The target is COP9 signalosome complex subunit 3 (csn3) from Dictyostelium discoideum, possibly a single domain of it: AFKKYKKAIEAFKFVITAPASALSAITVEAYKKYLIVYLIQFGSVQHFPKCTPAVVQRNIKSHCKPYTEFVQSFSNGNINDIMNKASSGAEFFQKDSNWGLVKLSIKSTYRRNIKKLTQTFMTLSINDIAEKVSLPKAKAEQFVLKMIEEGEIFATINQKDGMVTFDECFE

The starting binder is an antibody Fv: VH: EVQLVQSGAEVKKPGESLKISCKGSGYSFTSYWLGWVRQMPGKGLDWIGIIYPGDSDTRYSPSFQGQVTMSVDKSITTAYLQWNSLKASDTAMYYCARHEYDFWSGFDYWGQGTLVTVSS VL: DIQMTQSPSSLSASVGDRVTITCRASQGISSWLAWYQQKPEKAPKSLIYAASSLQSGVPSRFSGSGSGTDFTLTISSLQPEDFATYYCQQYDSYPYTFGQGTKLEIK

Structure prediction before any mutation:
Amino acid sequence: AFKKYKKAIEAFKFVITAPASALSAITVEAYKKYLIVYLIQFGSVQHFPKCTPAVVQRNIKSHCKPYTEFVQSFSNGNINDIMNKASSGAEFFQKDSNWGLVKLSIKSTYRRNIKKLTQTFMTLSINDIAEKVSLPKAKAEQFVLKMIEEGEIFATINQKDGMVTFDECFE
Amino acid sequence: EVQLVQSGAEVKKPGESLKISCKGSGYSFTSYWLGWVRQMPGKGLDWIGIIYPGDSDTRYSPSFQGQVTMSVDKSITTAYLQWNSLKASDTAMYYCARHEYDFWSGFDYWGQGTLVTVSS
Amino acid sequence: DIQMTQSPSSLSASVGDRVTITCRASQGISSWLAWYQQKPEKAPKSLIYAASSLQSGVPSRFSGSGSGTDFTLTISSLQPEDFATYYCQQYDSYPYTFGQGTKLEIK
């Protein structure tokens, strides 16, 4: 469900928007994490916080190209394009120690896609869910179980046949 | 570069305990599943199980459930496979292997193997 | 448990030959199948994942195809270094399971 990334986002914004006459390494690192964490939290892309200094805006893109290309891939929602951009940038993300965050943004996309299914269907099997979101059956089951446990979706799994019944409770 | 370096060969007697290790480097250890695979002499590959170092989520093959214990120490990026009481039938080569969870690529990097010999 | 059956169990071929190894799953596994190569006294090496995707650093003469229950590994022009045992493995459902192996010998 809802990871508490809002405080982290505000901290990164503070660093990125600080008055500056030149681009610093600290600002570059904050921007890299900002892009990914914003994507995890909101599912959408915000390239620059409000009041980002002009010198930062002019100079930061050349230091962050794999990151901006990766987050841009979310604009049309195609999971295959997202996975391709993650793979092509993987070396850079690993060198920056940000690969875990990138992978978490991909996991958050699967969770959003599964949640969309709960809004469209009354019931689906784990096999159906796995097929619709392009996951192995074992992994789809893990996602569904974790999402129920965390209260992200409201559903009942019949363990004998793998049918998932989606419920919405307003109580 | 991704590396999985396993502990050295072991010669043991039935009834003894054993803990073998697999040290991962060159990647985010807590962001990938790590699996154990057995190969008995002259035989094929048997899946023992997988463990997720990030939260220690563990899945065993039914054939190995209760026979071995998988664990991790995140602080030194090391996974372990442990027996409380070895049997002669545990004689085999044991591999650790990384499983790429988010790209569903199966076991993409393998350790060099640890030969375990159990004889009286 | 999903059984993986490889065919043939062993095979002899000449350098330059096109070689095909098949793998059959007892239940549908979509495309969640990998192929591994193992040379004597060595750890397995990943060749193909997701039925048809070539692992980084693997020569283009290797290819995979199939979906559902029937899968194929093809070596388009056999090289001397391709002498090995080949395993398929499903990772659709727990427990993960391997085929029994196909030993490829070079004439």

The site is mostly helical. It offers nonpolar surface at Met83, Trp99, Ile106 and Tyr110, a loop formed by Ser134, Leu135 and Pro136, and positive charges at Lys103, Lys107, Lys137 and Lys139. Target residues have no prefix, while H: and L: mark the antibody's heavy and light chains, each numbered sequentially. All structures and binding effects described here are computed predictions and have not been measured.

What happens when the first round combines H:Tyr101Phe/H:Phe103Asp/L:Trp32Tyr? In CDR-H3, H:Tyr101 lies against Lys107 and Lys139, and H:Phe103 against Met83, Ala86, Trp99 and Ile106. In CDR-L1, L:Trp32 covers the Ser134–Pro136 loop. The result is a large predicted loss, so the starting design remains the baseline, the best design so far and the one each round builds on. The variant cannot be placed reliably. A charge facing a nonpolar patch could be costly, but this round cannot separate the three replacements.

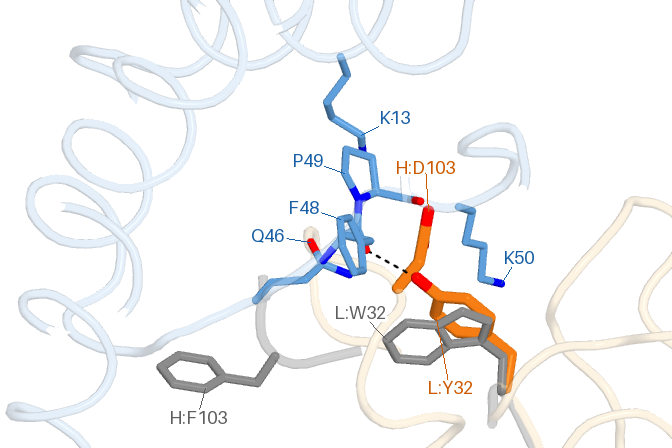
L:Trp32Tyr and H:Phe103Asp are shown with target Lys13, Gln46, Phe48, Pro49 and Lys50, the old binder overlaid on the new pose, with old side chains gray, new ones orange and target residues blue. Each close-up shows one of several predicted models, with close polar atoms joined by dashes; only those that persist from model to model count as bonds in the text.

How does the light chain respond to L:Trp32Tyr/L:Asp92Asn? Beside the loop that L:Trp32 covers, L:Asp92 in CDR-L3 forms a salt bridge with Lys137 and backbone hydrogen bonds with Lys137 and Ala138. Predicted binding is greatly reduced, and the baseline stays. No dependable pose emerges, though shrinking the ring and removing the charge are both possible causes.

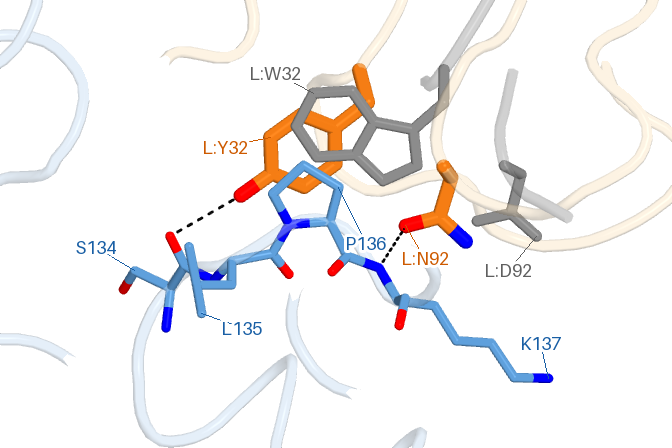
L:Asp92Asn and L:Trp32Tyr appear beside target Ser134, Leu135, Pro136 and Lys137.

What about H:Ser31Asp/L:Trp32Tyr? This pairs the same loop contact with a change in CDR-H1, where H:Ser31 makes a backbone hydrogen bond to Lys103. The pair is predicted to be probably deleterious and is not kept. The placement is too uncertain to tell whether the new aspartate reaches the lysine.

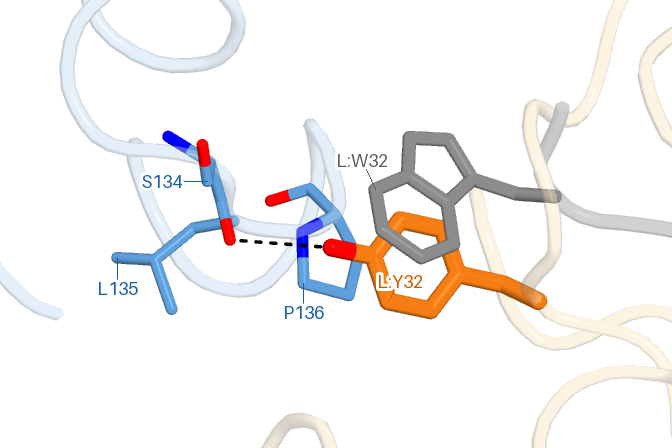
L:Trp32Tyr is shown with target Ser134, Leu135 and Pro136.

What does L:Trp32Tyr do alone, changing only the ring that rests on Ser134, Leu135 and Pro136? It is expected to reduce affinity greatly, so tryptophan stays. There is again no trustworthy pose, but this time the effect belongs to one replacement. The broad indole probably covers the loop in a way that tyrosine's single ring cannot, which may also account for much of the earlier losses.

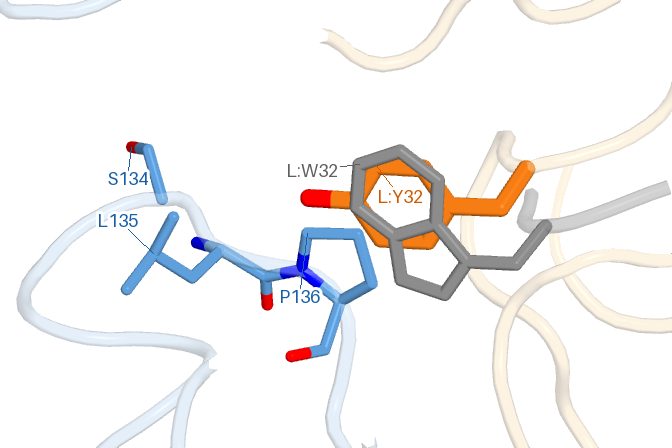
Target Ser134, Leu135 and Pro136 are drawn around L:Trp32Tyr.

What follows from removing two negative charges with H:Asp102Phe/L:Asp92Asn? H:Asp102 lies against Lys103 and forms a salt bridge with it, as L:Asp92 does with Lys137. Predicted binding is improved, and both replacements enter the baseline. H:Phe102 contacts Trp99, Lys103 and Ile106, while L:Asn92 preserves the hydrogen bonds to the backbone of Lys137 and Ala138. Both salt bridges disappear, along with one from H:Glu100 to Lys103 and a hydrogen bond from H:Tyr32 to Trp99. Added nonpolar packing plausibly outweighs these exposed polar contacts, although neither replacement is tested alone.

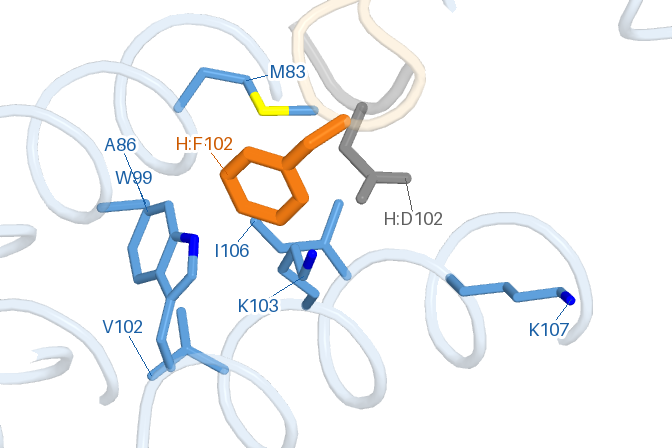
H:Asp102Phe is shown among target residues including Met83, Trp99, Lys103 and Ile106.

How do three aspartates, H:Ser31Asp/H:Phe102Asp/L:Asn92Asp, fare against this lysine-rich site? In the baseline, H:Ser31 has no persistent contact, H:Phe102 meets Trp99, Lys103 and Ile106, and L:Asn92 holds the backbone of Lys137 and Ala138. The modelled interaction gets weaker, and the set is dropped. Its contacts cannot be assigned with confidence. Because it undoes the previous round, the result suggests that negative charge does not make up for the phenylalanine's packing.

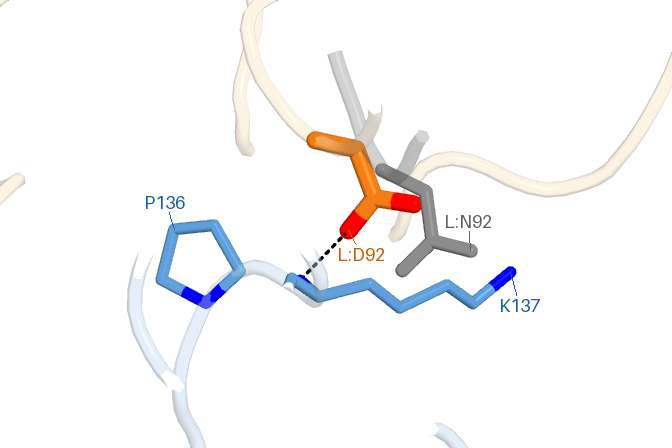
L:Asn92Asp appears with target Pro136 and Lys137.

What if two aromatic residues are exchanged through H:Tyr101Phe/L:Trp32Tyr? H:Tyr101 now rests on Lys107, and L:Trp32 both covers its loop and hydrogen-bonds to the Leu135 backbone. Predicted binding is probably reduced, leaving the baseline as it is. H:Phe101 meets Lys103 instead, and L:Tyr32 retains Leu135 and Pro136 but loses Ser134 and the hydrogen bond. CDR-H1 gains contacts with Gln94 and Lys103, while H:Phe103 leaves Met83, Ala86 and Ser87. The lost packing may matter more than those additions.

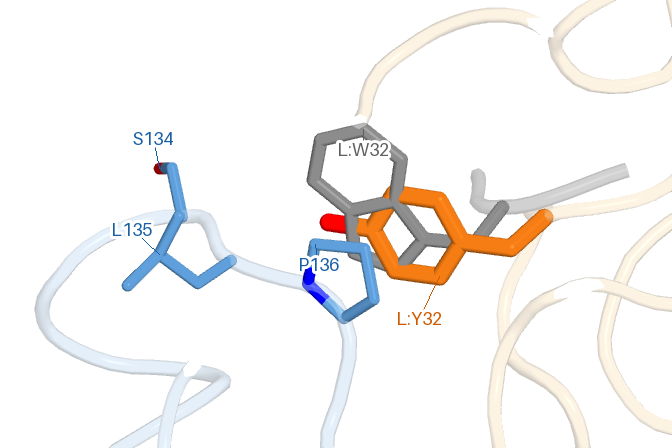
L:Trp32Tyr is drawn against the target loop of Ser134, Leu135 and Pro136.

And with a third aromatic exchange, H:Tyr101Phe/H:Trp104Tyr/L:Trp32Tyr? Besides the contacts with Lys107 and the loop, this involves H:Trp104, which hydrogen-bonds to Tyr110 and nestles among Tyr110, Leu135, Pro136, Lys139 and Phe143. The combination is expected to reduce affinity and is set aside. It has no well-defined pose, perhaps because both large rings around Leu135 and Pro136 shrink together.

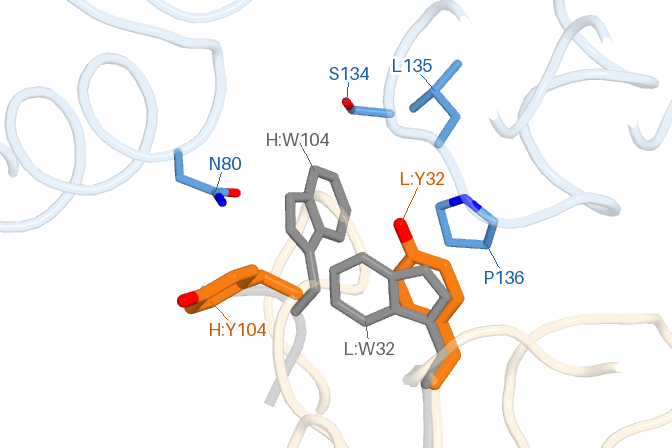
H:Trp104Tyr and L:Trp32Tyr are shown with target Asn80, Ser134, Leu135 and Pro136, the old binder overlaid on the new pose.

What does H:Arg59Tyr do in CDR-H2, where the arginine has no lasting contact with the target? It is predicted to be neutral and is not carried forward. The tyrosine only grazes Gln142, and H:Phe103 loses its contact with Ser87. This position seems too peripheral for either side chain to contribute much.

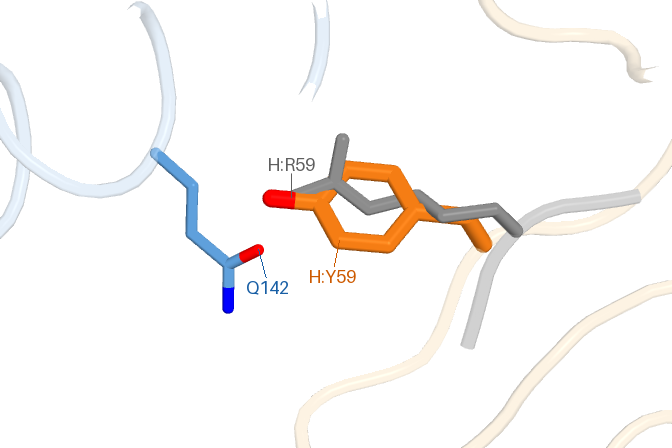
H:Arg59Tyr appears with target Gln142.

What comes of rewriting CDR-H3 with H:Glu100Asp/H:Phe103Asp/H:Trp104Tyr/H:Gly106Ala? H:Glu100 and H:Gly106 have no stable target contacts. H:Phe103 lies on Met83, Ala86, Ser87 and Trp99, and H:Trp104 sits between Tyr110, the loop, Lys139 and Phe143. The result is a large predicted gain, and all four replacements join the baseline.

The antibody shifts on the target. H:Asp103 forms a salt bridge with Lys139, while H:Tyr104 hydrogen-bonds to Asn80 and leans on Asn80 and Met83. H:Asp100 brushes Met83, and H:Ala106 stays out of steady contact. Elsewhere, H:Tyr32 meets Trp99, and H:Tyr52 and H:Tyr101 engage Lys103. H:103 and H:104 have roughly traded sides of the site, which plausibly gives each new side chain a suitable partner. Both replacements appeared in earlier losses, but always alongside L:Trp32Tyr. Here the credit belongs to the four as a group.

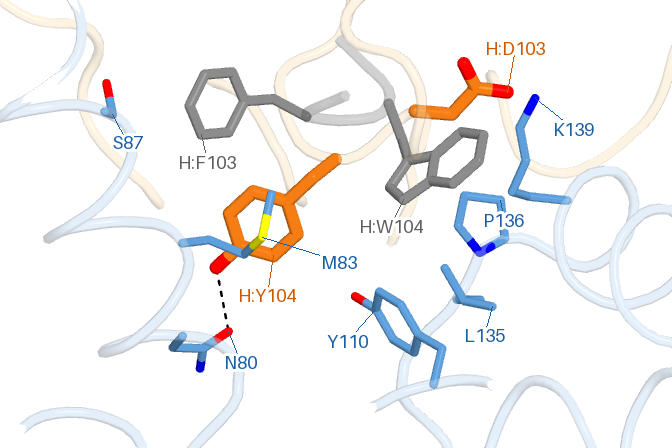
H:Trp104Tyr and H:Phe103Asp are shown with target residues including Asn80, Met83, Tyr110, Pro136 and Lys139.

How does H:Ser28His/L:Tyr91Thr affect two glancing contacts? H:Ser28 skims Gln94 and Trp99, and L:Tyr91 just reaches Pro136. The modelled interaction gets much weaker, so neither is kept. H:His28 makes no consistent contact, and L:Thr91 still grazes Pro136. Hydrogen bonds from H:Tyr52 to Lys103, H:Tyr101 to Lys139 and H:Tyr104 to Asn80 vanish, while others form at H:Ser31, H:Tyr32 and H:Asp57. The direct contacts do not explain so large an effect; one or both original residues may help position the antibody's loops.

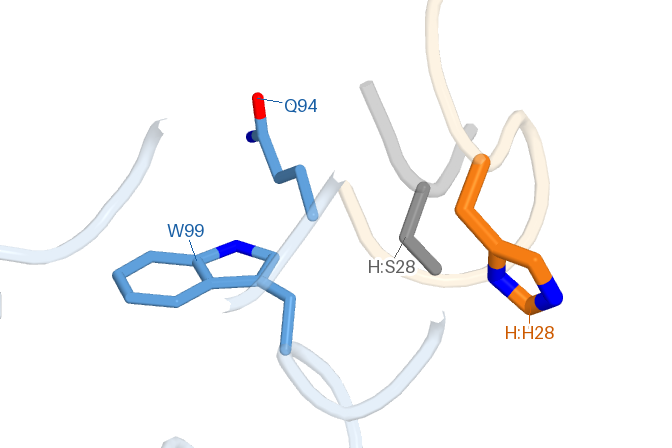
H:Ser28His is drawn with target Gln94 and Trp99.

What does H:Ser31Asp/H:Tyr101Phe/L:Trp32Tyr do to this baseline? H:Ser31 lightly touches Trp99 and Lys103, H:Tyr101 lies on Lys103 with a backbone hydrogen bond to Lys139, and L:Trp32 keeps its hold on the loop. The trio is predicted to be strongly deleterious and is discarded. No reliable structure shows why, but L:Trp32Tyr is the leading suspect, given its earlier effect alone.

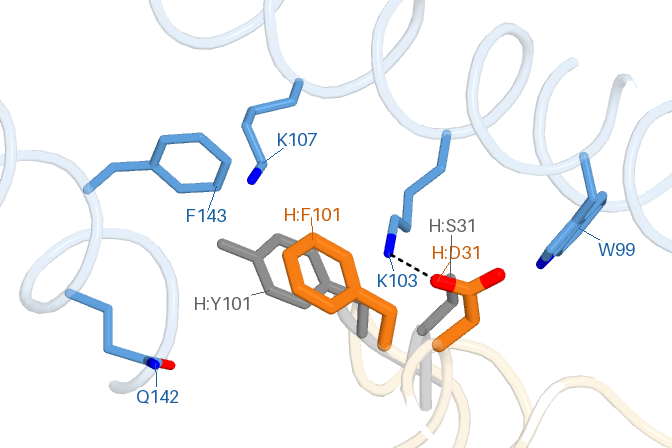
H:Tyr101Phe and H:Ser31Asp appear with target Trp99, Lys103, Lys107, Gln142 and Phe143.

What about H:Ser31Asp by itself, replacing the serine at the fringe of Trp99 and Lys103? It is expected to enhance affinity and becomes part of the baseline. The aspartate settles against both residues and forms a salt bridge with Lys103, so a well-placed charge is the likely reason. Its earlier appearances all came with other replacements, which may have masked any benefit.

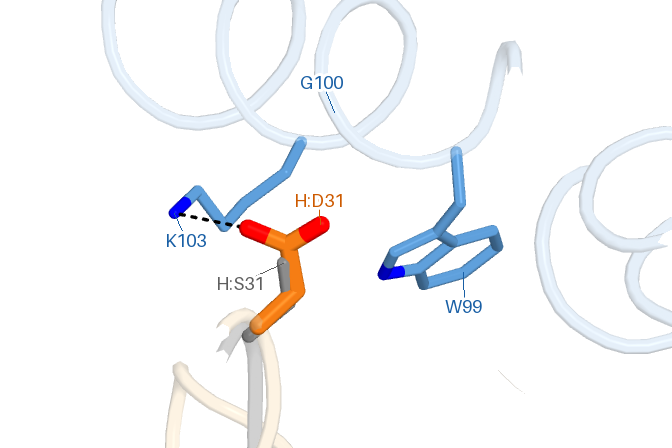
H:Ser31Asp is shown beside target Trp99, Gly100 and Lys103.

What happens with H:Tyr104Val, where the tyrosine hydrogen-bonds to Asn80 and rests on Met83? Predicted binding is sharply reduced, and tyrosine is retained. Valine contacts Ile79, Asn80 and Met83, but its side chain cannot form a hydrogen bond. The bonds from H:Ser28 and H:Tyr32 to Gln94 and from H:Tyr52 to Lys103 also go, despite new contacts that include a salt bridge from H:Asp55 to Lys146. Tyrosine's reach and hydroxyl probably help hold the heavy chain in this pose.

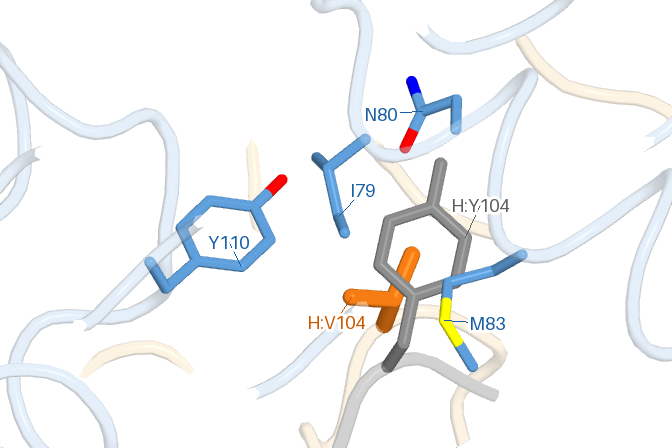
H:Tyr104Val appears with target Ile79, Asn80, Met83 and Tyr110.

The best design overall carries H:Ser31Asp/H:Glu100Asp/H:Asp102Phe/H:Phe103Asp/H:Trp104Tyr/H:Gly106Ala/L:Asp92Asn. It shows a large predicted gain over the start, and its interface is modelled with confidence.

Its sequence is: VH: EVQLVQSGAEVKKPGESLKISCKGSGYSFTDYWLGWVRQMPGKGLDWIGIIYPGDSDTRYSPSFQGQVTMSVDKSITTAYLQWNSLKASDTAMYYCARHDYFDYSAFDYWGQGTLVTVSS VL: DIQMTQSPSSLSASVGDRVTITCRASQGISSWLAWYQQKPEKAPKSLIYAASSLQSGVPSRFSGSGSGTDFTLTISSLQPEDFATYYCQQYNSYPYTFGQGTKLEIK

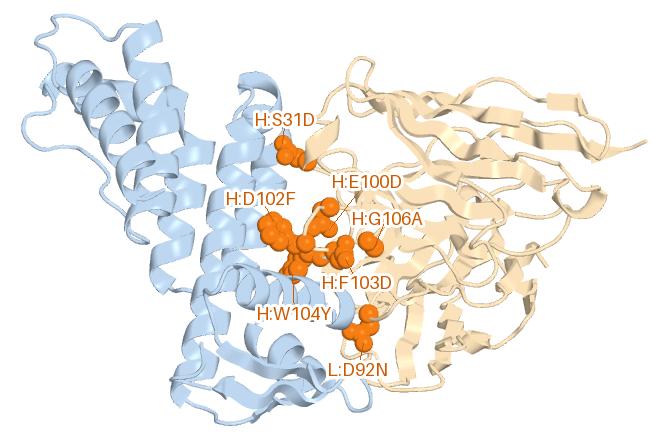
The whole complex is shown with the target pale blue, the binder pale orange and the side chains that differ from the start as orange spheres.

Against this target, the predictions favor an aromatic center with carefully placed polar groups around it. On the light chain, they favor tryptophan at L:32 over the Ser134–Pro136 loop, L:Tyr91 beside Pro136, and a residue at L:92 that hydrogen-bonds to the backbone of Lys137 and Ala138, for which neutral asparagine serves. In CDR-H3, they favor phenylalanine at H:102, which ends up among Met83, Lys103, Ile106, Lys107, Tyr110 and Phe143, with H:Tyr101 against Lys103 and Lys139 and H:Tyr104 reaching Asn80. H:Asp100, H:Asp103 and H:Ala106 are supported only as a set with that last tyrosine, and in the best design H:Asp103 touches Pro136 without its earlier salt bridge. The best-supported charge is aspartate at H:31, paired with Lys103.

The predictions disfavor shrinking L:Trp32 to tyrosine, putting valine at H:104, and combining H:Ser28His with L:Tyr91Thr. They also argue against giving up the aromatic packing at H:102 for an acid simply because lysines are nearby.